Fitting a nanobody to a charged surface of Soj

How does a binder grip a surface where charged side chains, exposed backbone and nonpolar groups lie side by side? Every polar group it buries gives up water and needs a partner in return. That was the problem posed by a site on Soj, the bacterial sporulation initiation inhibitor protein, for a nanobody of 124 residues. All the structures and binding outcomes here came from computation, and none was measured.

The target sequence was: MKKIIAVSNQKGGVGKTTTSINLAAGLADKGYQVLLIDLDAQGNATSGLGVYQFSYDMYDVIRGRKSLREIIQPTYREGLSVAPASVQLAGADIEIAEAKHREYFLQKALQEEKEMWDYIIIDCPPSLGLMTLNAFCAADSVLIPVQCEYYALEGLSQLLNTMRLVQKHFHPQLKIEGVLLTMQDARTNLGMEVGEEVRKYFKDKVYQTVIPRNVRLSEAPSHGKAIMDYDARSKGAQAYLQFVEEVDQ

The starting nanobody was: EVQLVESGGGLVQPGGSLRLSCAASGFLFKYSHMSWVRQAPGKGLEWIGRIGAYGFTKYNPSLKSLVTISRDNSKNTLYLQMNSLRAEDTATYYCAKRDRYSSDTDPLRNLAYWGQGTTVTVSS

Modelled complex:
């Protein structure tokens, strides 16, 4: 087991699920056994890897009714498997809201699975609720995609504060894996200026690789494939391969 | 049913080059890792290397300068290019595929499916 990485940003549309899918697929192609855990009720990581039919999912795991082993589905890609999510997962927040140790359901579910995987990637919902808290308590680190747009740094204070609360009260070892700049349009001054501002704030936590705005990245999930399997020659595919090398050092 | 068939072996003079092929069927080749292994007469198995679909290769350090692994996903074919061959490169060469769920990090022990092999003899 090398790492459990939670991919999180409270802001939607920043490339979170795209990053989760393509990091997991690239690590799998390096020869690792990789589990992608979908913790978003929309199930975009699940369907984005071509997994459409399953009897049980993360809702059953969070509730303690099924083990992770019982729900994990293979993807088309060797070395890459998914713990799927569906809309049912939205009900889990309500059902566990009053539970004792409600922060630790995912950590408990992962105890026996750590021996089976080199990497576990957790695709968090675009919120800072109980599913994100469960992800942070279970993960070694948090990877933060940040879209290169005018408001890129807004809202990050809430994410960072949540991470500090988790470190203080639940998981002192939780770290920042890194910050990934996404959807940069290098043809605009705004895209470049936002990138520089994020680097000034996070410094050496920011990956050198920047993910460009690329239509093929947004198309790939509707075909159920990672970007390298959908369009290997796209700039998005090349960028994610470079990013995978930075993560696996 | 996974099937792996090697070809291209034969007699080669020292210093020569040879390209081996492995025809694959019965699985999604283009999304799978593939490996080459060899066994010299009277010796144990020696892992040569592996290749992923995205072009990630890893080689046995002792053989890295002598071999190149490549693949053609449109033909479901794995290749091993060998150059500057020596008498000690005489062996049976196998292509192999790991079990999709193996967590074993040993590059030989995680191989579950093997071809019949093709023999390369390096002799003057």
């Amino acid at each position: 087991m090398k790492k459990i990485i939670a991919v999180s940003n409270q802001k939607g549309g920043v490339g979170k699920t795209t990053t989760s899918i393509n990091l997991a697929a690239g690590l799998a192609d390096k020869g690792y056994q990789v589990l992608l855990i979908d913790l978003d009720a929309q199930g975009n990581a699940t369907s984005g890897l071509g997994v459409y039919q399953f009897s049980y999912d993360m809702y059953d795991v969070i509730r303690g009714r099924k083990s992770l082993r019982e729900i994990i589905q293979p993807t088309y890609r060797e070395g890459l498997s998914v713990a799927p999510a569906s809309v049912q997962l939205a009900g889990a927040d309500i059902e566990i809201a009053e539970a004792k140790h409600r922060e630790y359901f995912l950590q408990k579910a992962l105890q026996e699975e750590k021996e089976m995987w080199d990497y576990i990637i957790i695709d968090c919902p675009p919120s800072l609720g109980l599913m994100t808290l469960n992800a942070f308590c279970a993960a070694d680190s948090v990877l933060i995609p940040v879209q290169c747009e005018y408001y890129a740094l807004e809202g990050l204070s809430q994410l960072l504060n949540t991470m500090r609360l988790v470190q203080k009260h639940f998981h002192p070892q939780l770290k920042i894996e890194g910050v990934l700049l996404t959807m940069q349009d290098a043809r605009t001054n705004l895209g470049m200026e936002v990138g520089e501002e994020v680097r000034k704030y996070f410094k050496d936590k920011v990956y050198q690789t920047v993910i460009p705005r690329n239509v093929r990245l947004s198309e790939a999930p509707s075909h159920g494939k990672a970007i390298m399997d959908y369009d290997a020659r796209s700039k998005g595919a090349q960028a994610y391969l470079q990013f995978v090398e930075e993560v696996d050092q | 049913e996974v099937q792996l068939v090697e070809s291209g072996g034969g007699l080669v003079q020292p210093g020569g080059s040879l390209r081996l092929s492995c025809a694959a069927s019965g699985f999604l080749f283009k999304y799978s890792h593939m490996s080459w292994v060899r066994q010299a007469p009277g010796k144990g198995l020696e892992w040569i290397g592996r290749i992923g679909a995205y072009g990630f290769t890893k080689y046995n350090p002792s053989l890295k300068s002598l071999v190149t692994i490549s693949r053609d996903n449109s033909k479901n074919t794995l290749y091993l290019q060998m150059n500057s061959l020596r008498a000690e490169d005489t062996a049976t060469y196998y292509c192999a595929k790991r079990d999709r769920y193996s967590s074993d990090t040993d590059p030989l022990r995680n191989l579950a499916y093997w071809g019949q092999g093709t023999t390369v003899t390096v002799s003057s």

Numbering runs sequentially along each chain and follows no antibody scheme. Each mutation was made on the best design so far and compared with it.

The first trial was R100N, in CDR3. The binder's Arg100 had hydrogen-bonded to the backbone of target Thr75 and Arg77, rested against Glu78, and reached Gln33 through its own backbone. Carrying R100N, the modelled complex appeared far less stable than the starting one. No reliable binding geometry emerged, but asparagine may have lacked the necessary reach or charge.

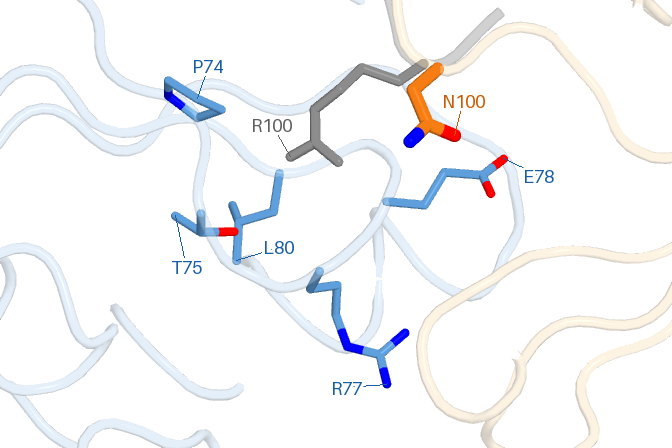
R100N near target Thr75, Arg77 and Glu78, with the old side chain gray, the new one orange and target residues blue. In every panel, a dashed line is a polar contact in that particular model; a bond that most other predictions lack is treated as absent in the text.

R100P put proline in place of the same arginine, with its bonds to the target's loop. As far as binding Soj went, it was predicted to be severely detrimental. The nanobody could not be placed with confidence. Proline has neither a side-chain donor nor a backbone NH, and it may also have distorted CDR3.

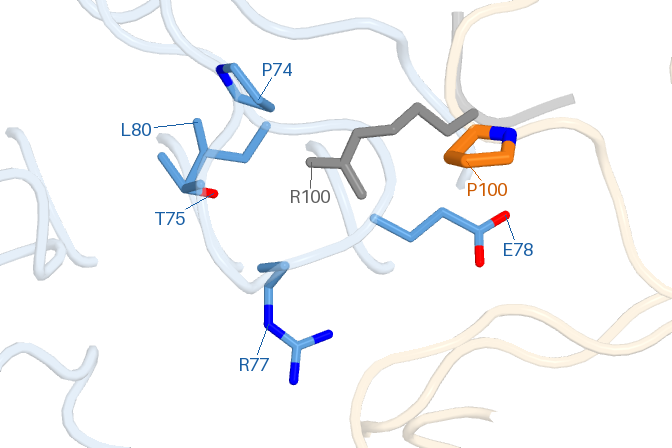
R100P beside target Thr75, Arg77 and Glu78.

In CDR2, F56D replaced a ring that lay against target Asp29, Lys30, Leu241 and Glu245. The binder bearing F56D was predicted to underperform the start by a wide margin. Its position was uncertain, though trading a nonpolar ring for a carboxylate near acidic residues probably cost packing and added repulsion.

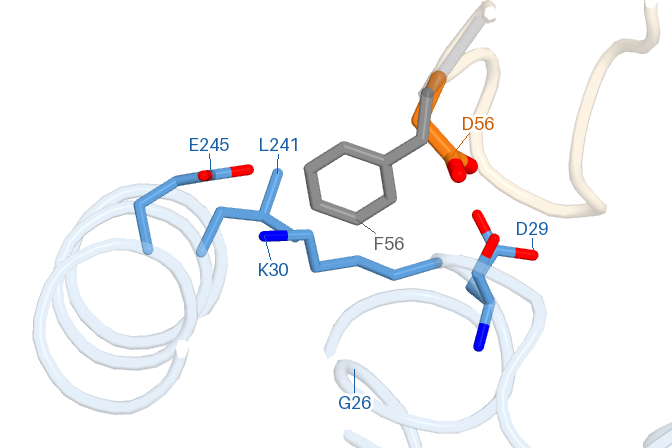
F56D laid onto the earlier design's pose, with target Asp29, Lys30, Leu241 and Glu245.

H33K changed a CDR1 histidine that hydrogen-bonded to target Glu78 and to the backbone of Ala28, Asp29 and Gly31. After H33K, the binder was expected to show a large loss in affinity. There was no dependable pose to inspect. Perhaps a long, charged side chain could not be accommodated so close to the target's backbone.

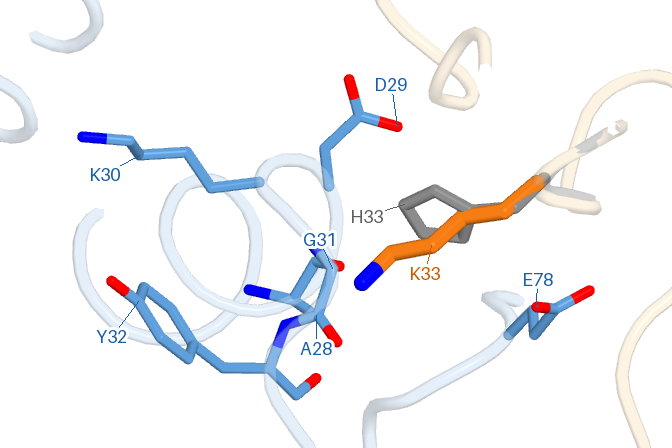
H33K superimposed on the earlier design's pose, with target Ala28, Asp29, Gly31 and Glu78.

R100L offered leucine where arginine had bonded to the backbone of target Thr75 and Arg77. The computed interaction suffered badly, and the starting design stayed in place. Again no convincing arrangement was found. Leucine's side chain cannot donate hydrogen bonds, which suggested that bulk alone was insufficient here.

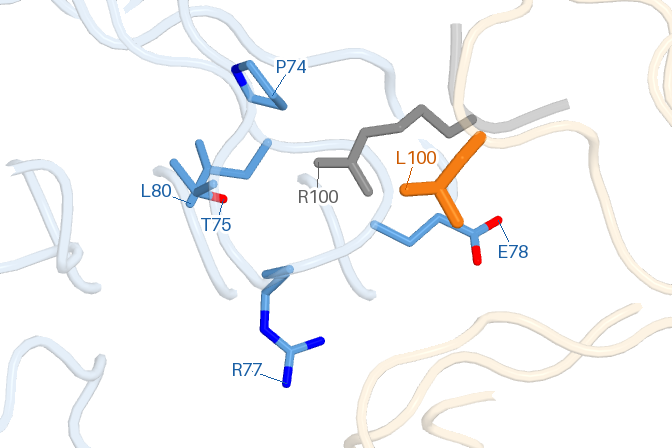
R100L near target Pro74, Thr75, Arg77 and Glu78.

H33I exchanged the histidine, with its hydrogen bonds to target Ala28, Asp29, Gly31 and Glu78, for a branched hydrocarbon. It yielded a far tighter predicted binder and was carried forward. Ile33 nestled against target Asp29 and Glu78 and kept its backbone bond to Glu78, while the binder's Arg100 stopped leaning on that glutamate. Histidine's polar contacts may not have repaid the cost of shedding water.

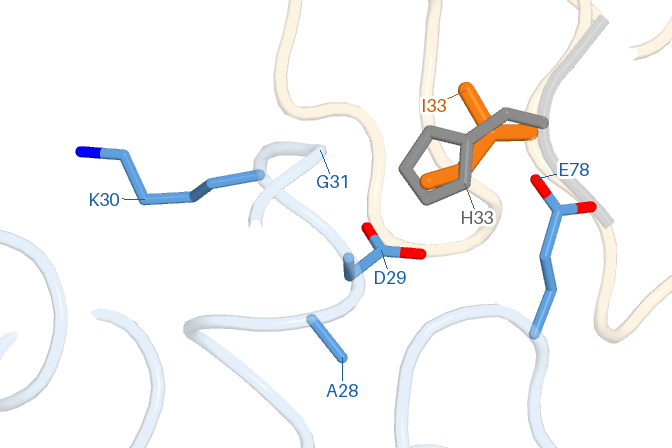
H33I among target Ala28, Asp29, Gly31 and Glu78.

T105R lengthened a CDR3 residue that had only grazed target Asp118. With T105R, the modelled complex appeared more stable than the best design so far, and the mutation was kept. Arg105 formed a salt bridge with target Asp118, lay against Gln33 and hydrogen-bonded to the backbone of Met116. The likely gain came from bringing a positive charge within reach of the acid.

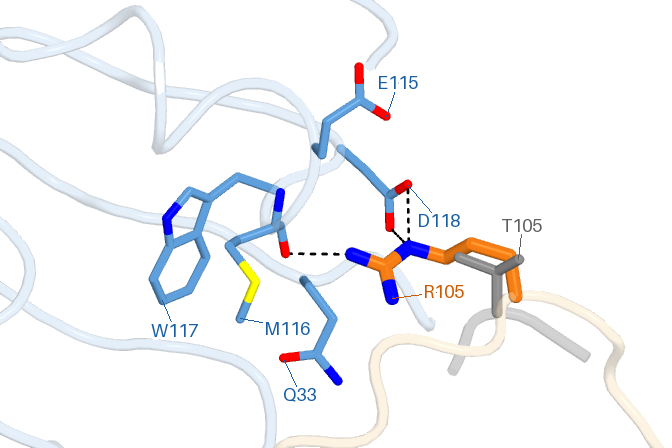
T105R with target Gln33, Met116 and Asp118.

A53G removed a methyl group from a CDR2 residue whose backbone hydrogen-bonded to target Asp29. For predicted binding it was beneficial, and the best design so far became H33I/A53G/T105R. Gly53 made the same bond, and the binder's Tyr31 now touched target Arg77. Extra room or backbone freedom may have let the loops settle closer.

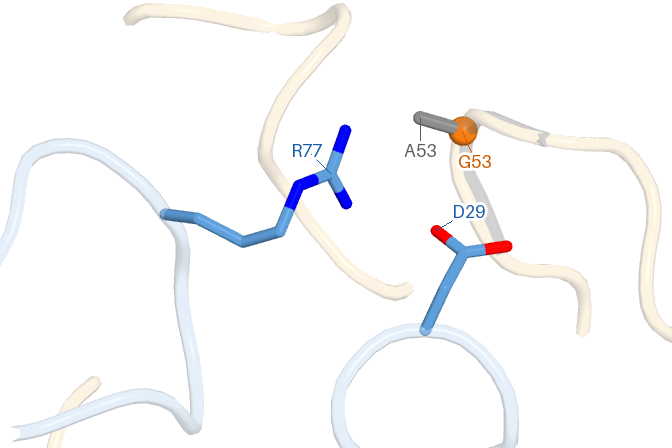
A53G next to target Asp29 and Arg77.

G53K then placed lysine at that glycine, whose contact was the backbone bond to target Asp29. The binder bearing it underperformed the best design so far in the prediction. Lys53 kept the bond and gained a salt bridge to target Asp229, but sat near the positive Arg77. In CDR3, Arg100 gained contacts with target Gln33 and Pro74, while Arg98 lost its packing against Glu78. Repulsion and crowding plausibly outweighed the additions.

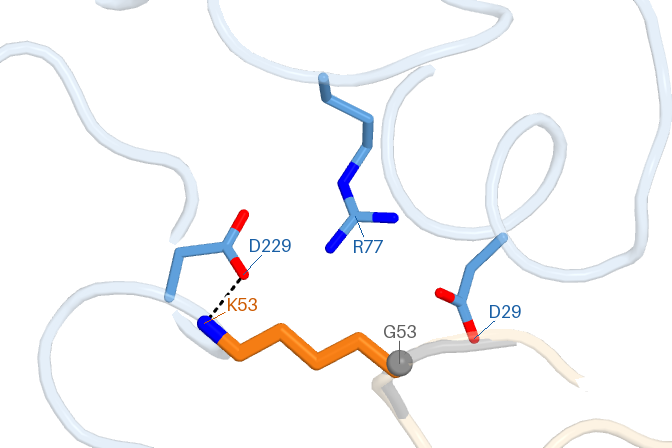
G53K with target Asp29, Arg77 and Asp229.

Y54N shortened a CDR2 tyrosine that touched target Gly26, Asp29, Met228 and Leu241 and hydrogen-bonded to Arg77 and Asp229. After Y54N, the binder showed a loss in computed affinity. Asn54 still bonded to target Asp29 and Asp229 and touched Met228, but no longer reached Gly26, Arg77 or Leu241. New packing between binder Tyr31 and target Lys225 apparently could not make up for the missing ring.

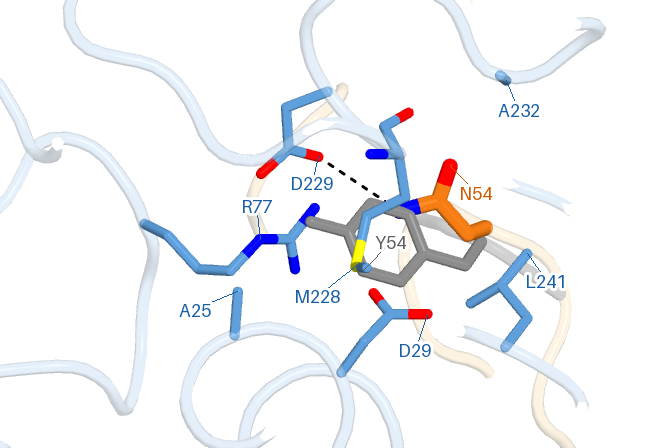
Y54N amid target Asp29, Arg77, Met228, Asp229 and Leu241.

I33V trimmed a carbon from the isoleucine lying against target Asp29 and Glu78. The predicted interaction was essentially unaffected, and isoleucine stayed. Val33 touched target Gly31 instead and preserved the backbone bond to Glu78, so one small nonpolar contact seemed able to stand in for another.

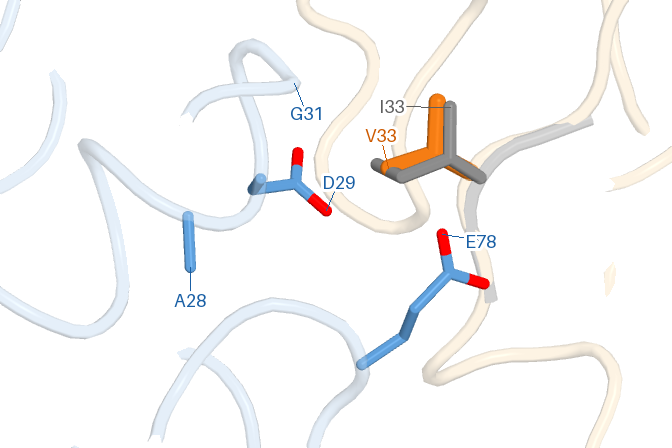
I33V beside target Asp29, Gly31 and Glu78.

R100K altered an arginine whose steady contact, by this stage, was a hydrogen bond to the backbone of target Thr75. It yielded a binder predicted to be about equivalent to the best design so far, and arginine was retained. Lys100 made the same bond. Although asparagine, proline and leucine had been tested on the starting design, the contrast suggested that a long, positive donor was what mattered.

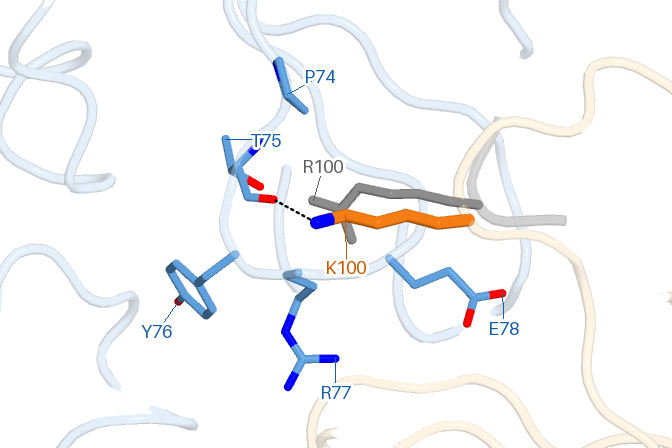
R100K alongside target Pro74, Thr75 and Arg77.

Y31R replaced a CDR1 tyrosine that rested on target Tyr76, Arg77 and Asp229, hydrogen-bonded to Lys225, and paired backbone to backbone with Glu78. Carrying Y31R, the modelled complex appeared far less stable. Of those contacts, Arg31 kept only the one with Tyr76, and it brought its charge close to target Lys225. The salt bridge from binder Lys97 to target Glu78 also vanished. Lost packing and repulsion probably compounded each other.

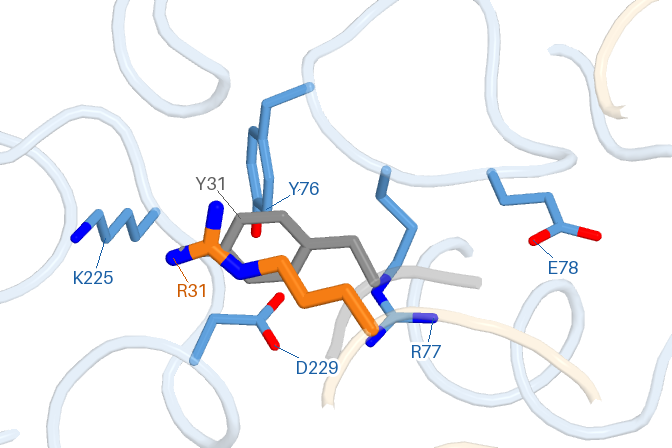
Y31R with target Tyr76, Arg77, Glu78, Lys225 and Asp229.

Next door, S32N changed a serine that merely brushed target Glu78. As far as predicted binding went, it was roughly neutral, and it was not adopted. Asn32 likewise made only glancing contact. Binder Lys97 lost its salt bridge to Glu78 here too, hinting that this loss alone did not explain the result for Y31R.

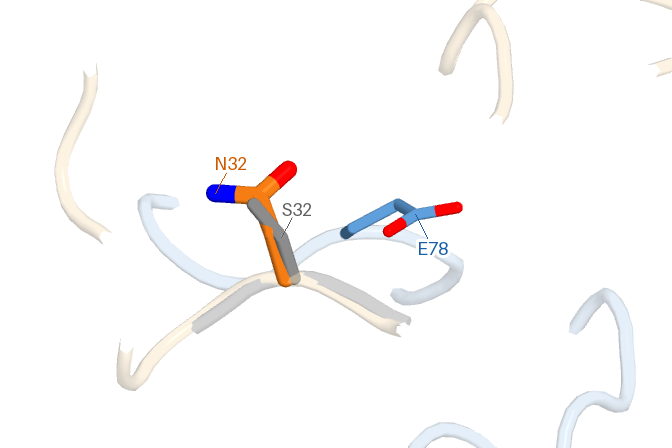
S32N near target Glu78.

Y101W enlarged a CDR3 aromatic residue that had no persistent target contact in the best design so far. The binder bearing it was predicted to perform much like that design, so tyrosine remained. Trp101 lay against target Pro74, and binder Arg100 gained a hydrogen bond to the backbone of target Leu80. The contacts did not explain why no benefit followed.

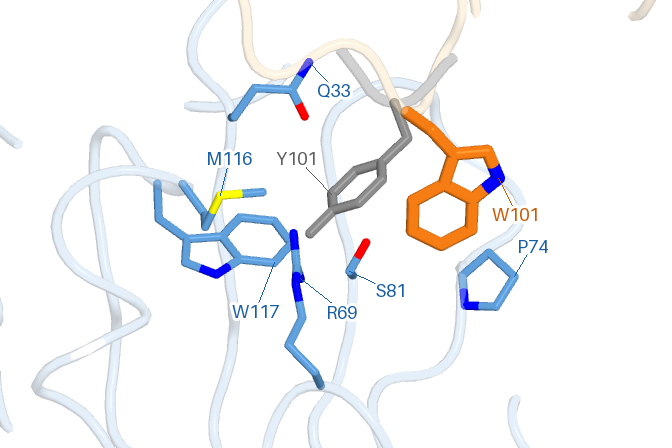
Y101W with target Gln33, Pro74, Met116 and Trp117.

I33L moved the branch point of the side chain that touched target Asp29 and Glu78. After I33L, the expected affinity was about on a par with the best design so far, which kept isoleucine. Leu33 held those contacts and added target Gly31. Binder Arg98 lost its packing on Gly31 and Glu78, while the backbone of Arg100 bonded to target Gln33. These shifts may have cancelled out.

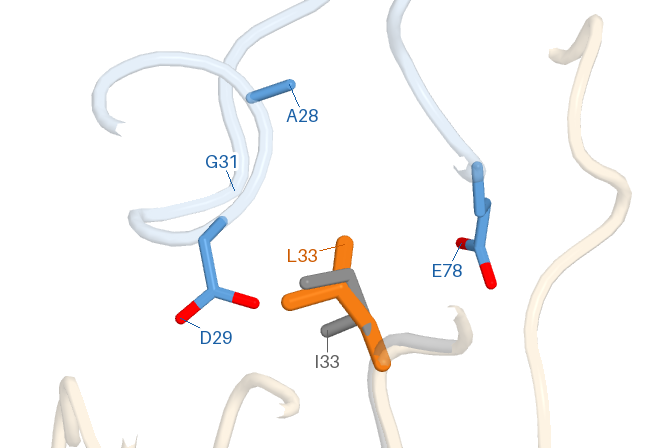
I33L among target Ala28, Asp29, Gly31 and Glu78.

Y54H put a smaller ring in place of the tyrosine that spanned target Gly26, Asp29, Arg77, Met228, Asp229 and Leu241. The modelled interaction suffered, and tyrosine stayed. His54 retained the hydrogen bonds and added one to the backbone of target Met228, but it lost Gly26, and binder Tyr31 came away from target Arg77. As with asparagine, polar contacts seemed unable to replace the larger ring's fit.

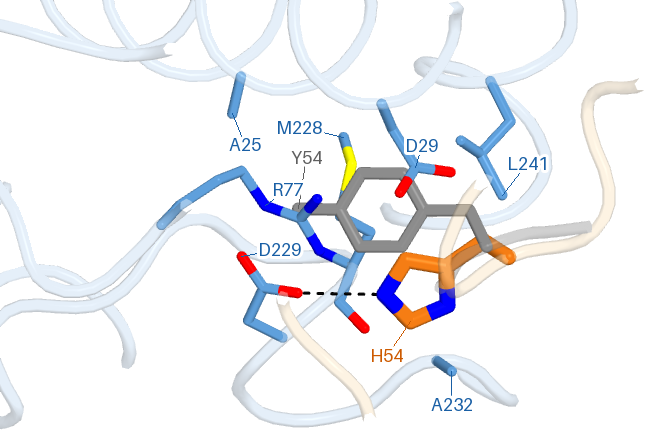
Y54H amid target Asp29, Arg77, Met228, Asp229 and Leu241.

The best design overall was therefore H33I/A53G/T105R. Its interface was modelled with confidence, and it was predicted to bind far better than the start.

Its sequence was: EVQLVESGGGLVQPGGSLRLSCAASGFLFKYSIMSWVRQAPGKGLEWIGRIGGYGFTKYNPSLKSLVTISRDNSKNTLYLQMNSLRAEDTATYYCAKRDRYSSDRDPLRNLAYWGQGTTVTVSS

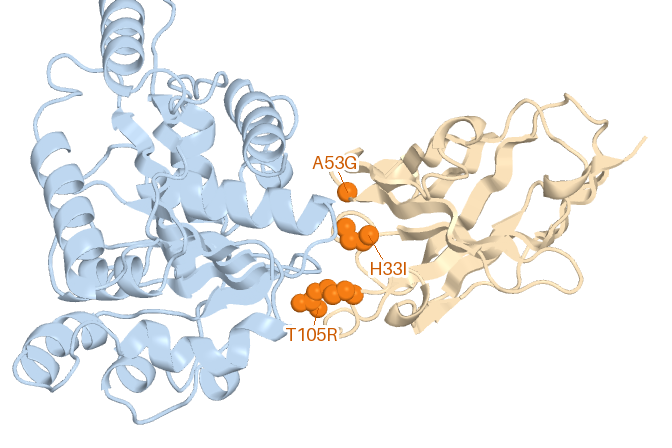
The whole final complex, with Soj pale blue, the nanobody pale orange and side chains that differ from the start as orange spheres.

So what did this target want from a binder? The predictions favored aromatic rings at binder positions 31, 54 and 56: Tyr31 against target Tyr76 and Arg77, and Tyr54 and Phe56 over the helical surface around Asp29 and Leu241. They favored an aliphatic residue at 33, where isoleucine, valine and leucine served about equally, and glycine at 53. In CDR3 they favored long, positive side chains, with arginine or lysine at 100 reaching the backbone of target Thr75, and arginine at 105 pairing with Asp118. Binder Lys97 and Arg98 also formed salt bridges with target Glu78, though neither was varied.

The changes to avoid, by the same predictions, were shrinking Tyr54, placing an acid at 56, and giving up the long donor at 100. Positive charge fared poorly at 31, 33 and 53 despite nearby target acids, so a possible salt bridge had to be weighed against the room available, the neighboring charges and the packing it would displace.